Q: The target is the ATP synthase F1 complex delta/epsilon subunit N-terminal domain-containing protein from Candidatus Levybacteria: MKPKLNSRTISVVIKNKDGVVFEGDAKALTSINEKGIFDVLPLHENFVSVVRDFIRIHKANGTSQDIKIGEGVIKVIQNKVNVYVGFRA

The starting nanobody, numbered sequentially along its chain: QVKLEESGGGLVQAGGSLRLSCAASERLSDRAAVAWFRQAPGAEREFVAVIRWSIGLTYYADSVKGRFTISRDNAKVTVYLQMNNLKREDTAVYFCAVLVRSGSLTLAENYDYWGQGTQVTVSS

A: All structures and binding effects described here are predicted, not measured.

Q: What does Arg31Phe do in the nanobody's CDR1?

A: The modelled interface is essentially unchanged, so the start remains the incumbent. Phenylalanine keeps arginine's contact with target Leu41 and adds Leu5, but loses a hydrogen bond to the Pro42 backbone. The changes may offset each other.

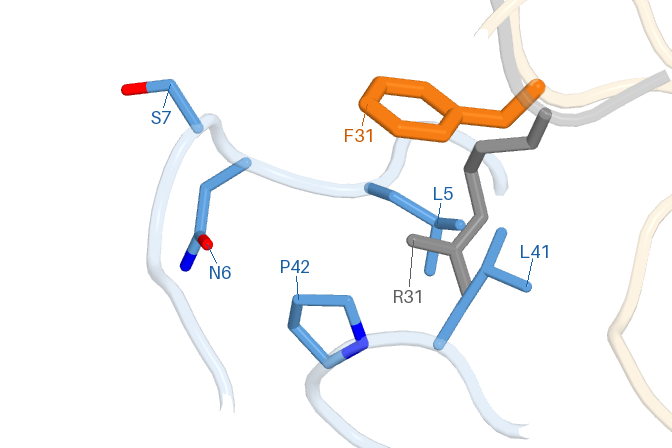
Arg31Phe near target Leu5, Leu41 and Pro42, with the old side chain gray, the new one orange and target residues blue. In every panel, a dashed line is a polar contact in that particular model; a bond that most other predictions lack is treated as absent in the text.

Q: And Arg52Leu, in CDR2?

A: The modelled interface deteriorates, and no reliable pose emerges. Arginine forms a salt bridge with target Asp39 and lies against Leu41. Leucine is hydrophobic but cannot pair with the acid, a likely cause.

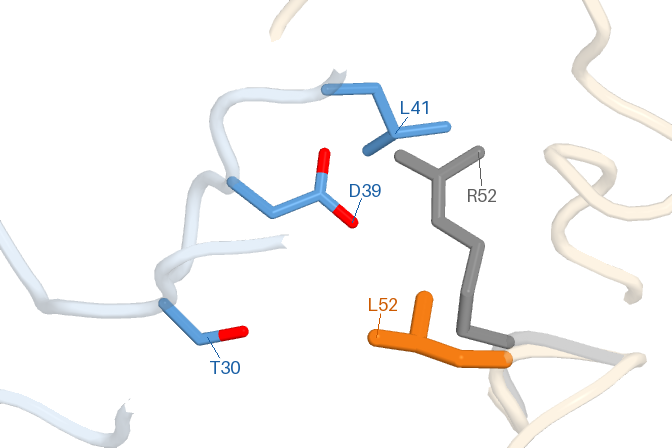
Arg52Leu overlaid on the earlier pose, near target Asp39 and Leu41.

Q: What about Arg52Gly + Ser102Gly + Gly103Phe?

A: It deteriorates sharply, leaving the placement uncertain. Besides removing the salt bridge, this candidate alters CDR3, where Ser102 touches target Val40 and Leu41, and the Gly103 backbone hydrogen-bonds to Asp39. The mutations' effects cannot be separated.

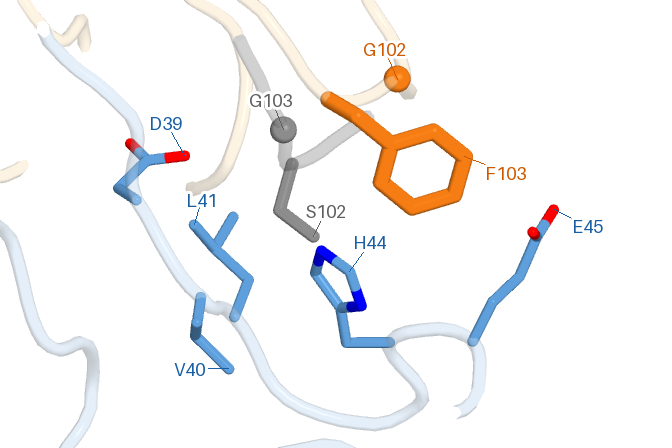
Gly103Phe and Ser102Gly overlaid on the earlier pose, near target Asp39, Val40 and Leu41.

Q: How does Leu105Arg fare in CDR3?

A: The modelled interface deteriorates, with no dependable pose. Leu105 pairs its backbone with target Ile37 and rests against Ile37 and Asp39. A long, charged side chain probably fits this partly hydrophobic spot poorly, despite the nearby acid.

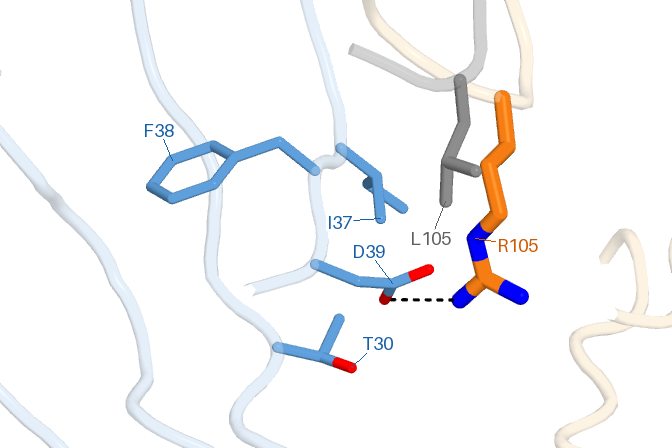
Leu105Arg near target Ile37, Phe38 and Asp39.

Q: And Ser102Leu + Leu105Lys + Thr106Val, all in CDR3?

A: Again it deteriorates, and the pose is unresolved. Thr106 only grazes target Lys35 to Ile37 in the incumbent. Replacing Leu105 with a charge echoes the previous candidate, though the other mutations may contribute.

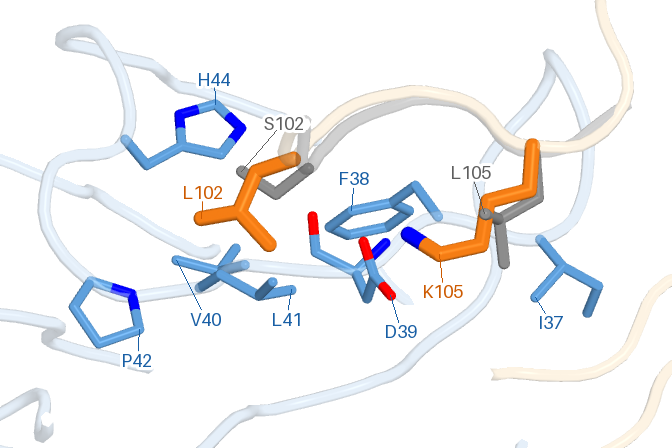
Ser102Leu and Leu105Lys overlaid on the earlier pose, near target Ile37, Asp39 and Leu41.

Q: What happens with Ala32Val in CDR1?

A: The modelled interface improves, making this the incumbent. Neither residue steadily touches the target, so valine may act by repositioning neighbouring loops. In CDR2, Ser54 and Ile55 gain backbone hydrogen bonds to target Lys27 and His58 respectively, and Ile55 meets Ala28. Nanobody Arg31 and Leu57 lose packing against target Leu41 and His58.

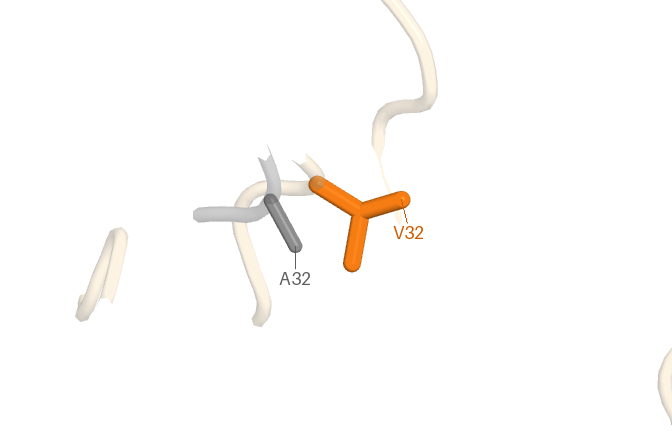
Ala32Val, with no target residue close enough to draw.

Q: With Val32 in place, what does Ser102Gly do alone?

A: The modelled interface holds about level, and the incumbent stays. Serine touches target Asp39, Val40 and Leu41 and hydrogen-bonds to the Leu41 backbone, whereas glycine merely brushes the surface. Nanobody Ile55 also loses its hydrogen bond. The contacts don't explain why this costs so little.

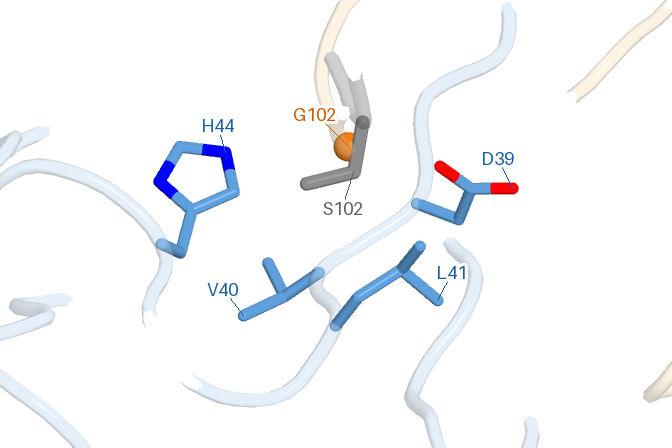
Ser102Gly near target Asp39, Val40 and Leu41.

Q: What of Arg52Lys + Tyr59Pro + Ser102Arg?

A: The modelled interface deteriorates greatly, and no trustworthy pose remains. Lysine keeps the charge but has less reach, while proline removes CDR2's aromatic contact with target Ile37 and constrains the backbone. With Ser102 also replaced, whether lysine alone would serve is unknown.

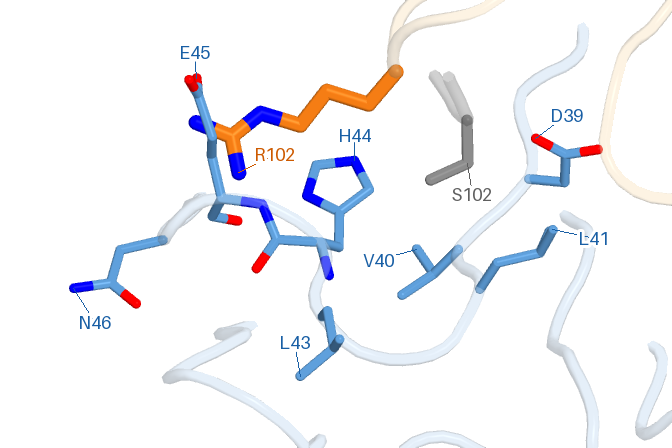
Ser102Arg overlaid on the earlier pose, near target Leu41, His44 and Glu45.

Q: And Arg52Asn?

A: A large deterioration follows, without a settled pose. Asparagine is polar but short and neutral, so it cannot form the salt bridge with target Asp39 and probably offers Leu41 less surface.

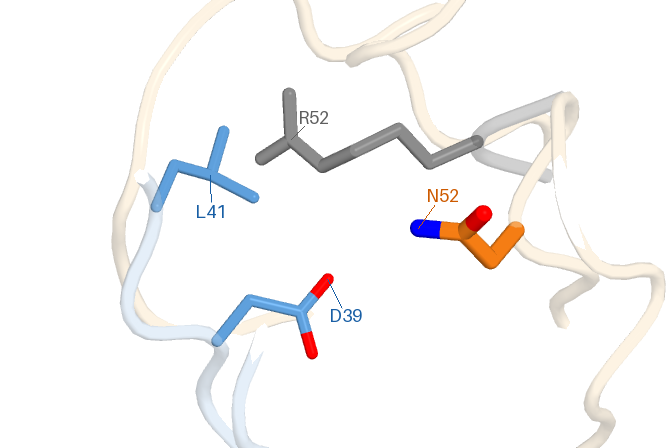
Arg52Asn near target Asp39 and Leu41.

Q: How about Ser102Arg + Thr106Ser + Asn110Ser in CDR3?

A: The modelled interface deteriorates. Arg102 leaves serine's site for target His44, Phe47 and a salt bridge with Glu45. Residue 106 switches its hydrogen bond from the target's Lys35 backbone to Ile37's, and residue 110 still has no steady contact. The CDR2 contacts that came with Val32 disappear, perhaps outweighing the gains.

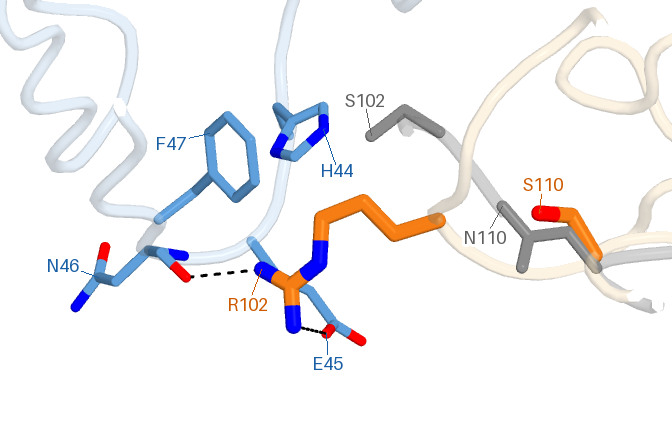
Ser102Arg and Asn110Ser with target His44, Glu45 and Phe47, the old binder overlaid on the new pose.

Q: What does Arg52Tyr do?

A: It deteriorates markedly, and the nanobody cannot be placed reliably. Tyrosine offers bulk and a hydroxyl but no positive charge. Together with leucine and asparagine, it suggests that pairing with target Asp39 is what matters here.

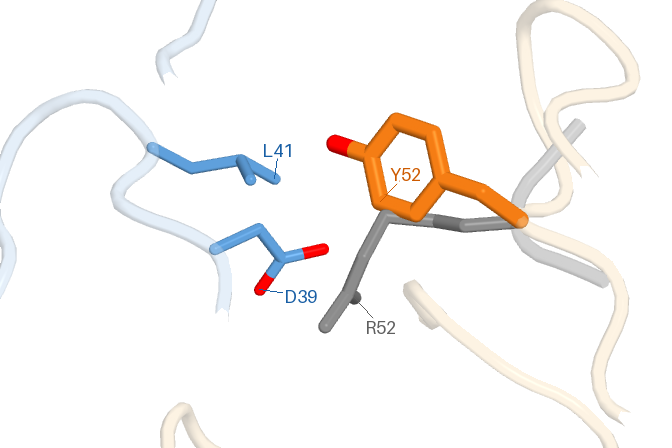
Arg52Tyr overlaid on the earlier pose, near target Asp39 and Leu41.

Q: And Ser104Gln, in CDR3?

A: The modelled interface improves, and this candidate becomes the incumbent. Serine hardly reaches the target. Glutamine lies against target Lys35 and Phe38 and hydrogen-bonds to Asn33 and the Gly36 backbone. Its length and amide tip seem well matched to this loop.

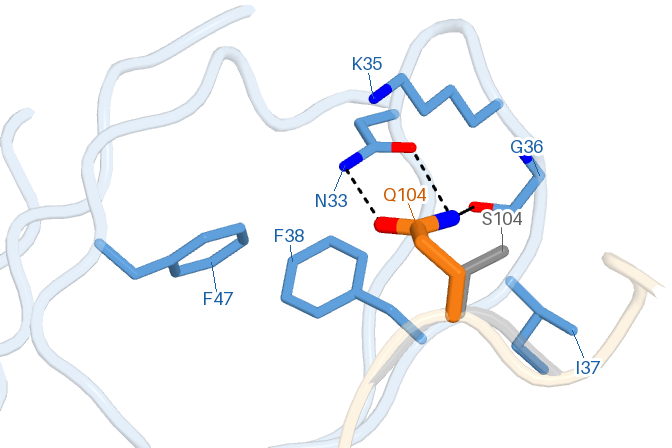
Ser104Gln near target Asn33, Lys35, Gly36 and Phe38.

Q: Next door, what about Gly103Pro?

A: The modelled interface deteriorates steeply. Proline keeps the backbone pairing with target Asp39 and touches His44 and Phe47, but loses glycine's other hydrogen bond to Asp39, plausibly because it lacks a backbone NH. The CDR2 contacts gained with Val32 vanish too, although nanobody Tyr59 picks up target Thr30.

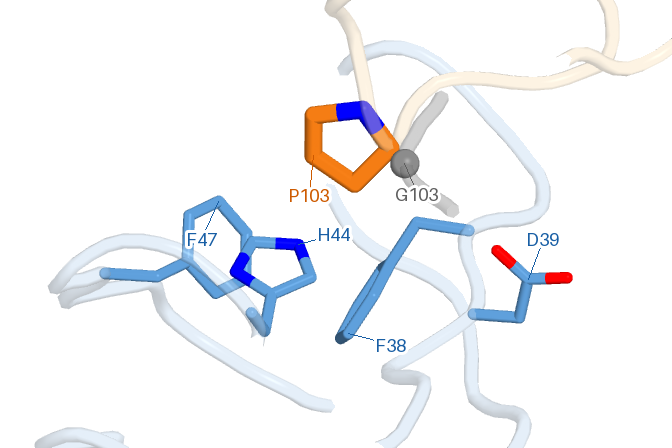
Gly103Pro near target Asp39, His44 and Phe47.

Q: What comes of Thr58Arg + Thr106Ala + Ala108Pro?

A: An improvement in the modelled interface makes this the incumbent. Arg58 in CDR2 only skims target Arg56. In CDR3, Ala106 gives up threonine's hydrogen bond to the target's Lys35 backbone, and Pro108, like alanine, makes no steady contact. Elsewhere, nanobody framework Phe47 meets target Ile37, and Tyr59 meets target Phe54. The benefit may be indirect, and no single mutation can be credited.

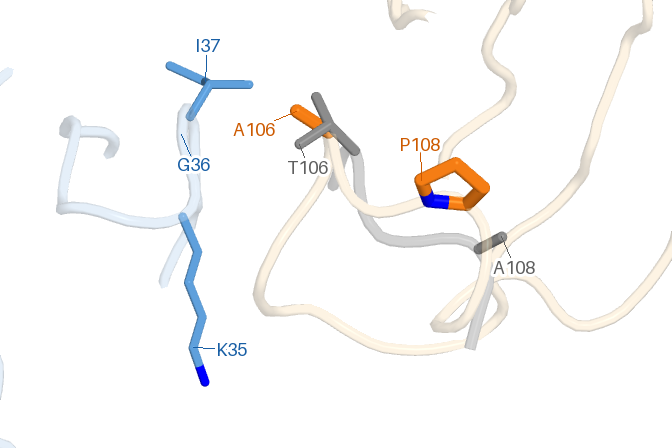
Thr106Ala and Ala108Pro, with target Lys35, Gly36 and Ile37.

Q: And Gln104Ile on that background?

A: The modelled interface deteriorates. Isoleucine still contacts target Lys35 and Phe38 but cannot hydrogen-bond to Asn33. Since short serine also trails glutamine, this position appears to need both reach and polarity.

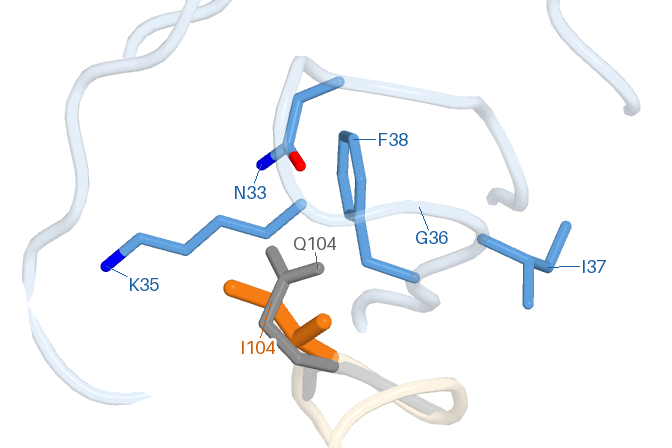
Gln104Ile near target Asn33, Lys35 and Phe38.

Q: How does Tyr59Ser + Ser102Lys + Leu107Tyr fare?

A: It deteriorates severely, with no credible pose. Serine removes the ring that covers target Ile37 and Phe54, lysine puts a long, charged side chain by Leu41, and tyrosine enlarges the CDR3 residue resting on Lys35. Any of these could contribute.

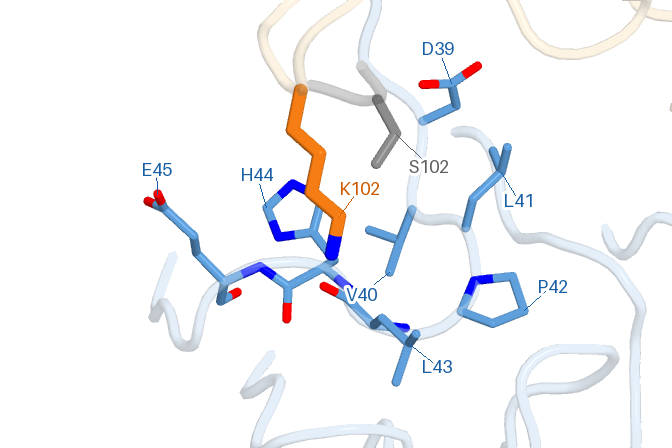
Ser102Lys overlaid on the earlier pose, near target Asp39, Leu41 and His44.

Q: What about Arg31Tyr + Ser54Val + Leu57Glu?

A: The modelled interface deteriorates, and the pose shifts. Tyr31 remains peripheral, Val54 adds contacts with target Leu5 and Leu41, and Glu57 trades leucine's His58 contact for a salt bridge with Arg56. Meanwhile nanobody Phe47 leaves target Ile37, Arg52 leaves Leu41, and Ile55 loses its hydrogen bond. The new contacts apparently do not repay that displacement.

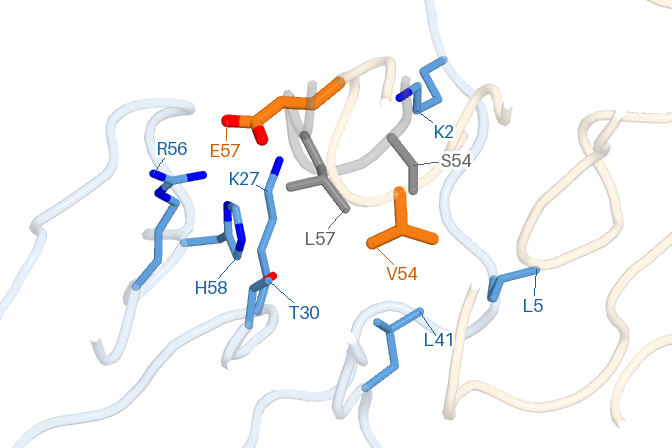
Ser54Val and Leu57Glu near target Leu5, Leu41, Arg56 and His58.

Q: And Arg52Ile + Ile55Met + Tyr59Trp, all in CDR2?

A: The deterioration is large, and the pose is undetermined. Losing Arg52's salt bridge with target Asp39 could suffice, but the candidate also changes the side chains against target Ala28, His58, Ile37 and Phe54, so neither methionine nor tryptophan can be judged separately.

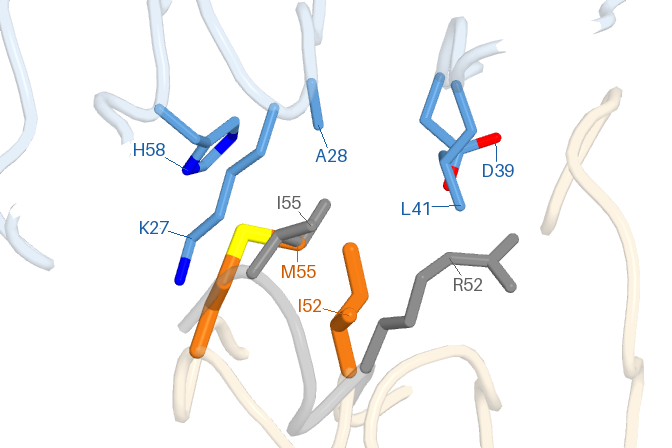
Ile55Met and Arg52Ile overlaid on the earlier pose, near target Ala28, Asp39, Leu41 and His58.

Q: Which design comes out best overall?

A: The one carrying Ala32Val + Thr58Arg + Ser104Gln + Thr106Ala + Ala108Pro. Its modelled interface is confidently predicted and greatly improved over the start.

Its sequence: QVKLEESGGGLVQAGGSLRLSCAASERLSDRVAVAWFRQAPGAEREFVAVIRWSIGLRYYADSVKGRFTISRDNAKVTVYLQMNNLKREDTAVYFCAVLVRSGQLALPENYDYWGQGTQVTVSS

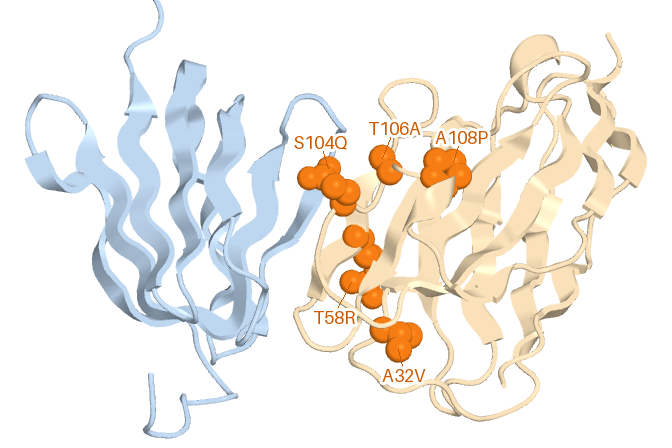
The final complex, with the target pale blue, the nanobody pale orange and side chains differing from the start as orange spheres.

Q: What does this target want from a binder?

A: The predictions favor backbone pairing along the target's Ile37 to Asp39 strand, supplied by Gly103 and a hydrophobic Leu105, with Arg52 bridging to Asp39 and lying against Leu41. They favor a long, polar Gln104 reaching target Asn33, and Val32 as apparent indirect support.

Around that core, the preferred design places aromatic Phe47 and Tyr59 on target Ile37, with Tyr59 also covering target Phe54. Aliphatic Ile55 and Leu57 meet target His58, and the Ser54 backbone bonds to target Lys27, though none of these positions is varied alone. Position 31 tolerates phenylalanine, and position 102 glycine.

The predictions disfavor neutral replacements for Arg52, proline at 103, isoleucine at 104 and positive charge at 105, as well as new salt bridges that come at the expense of established contacts.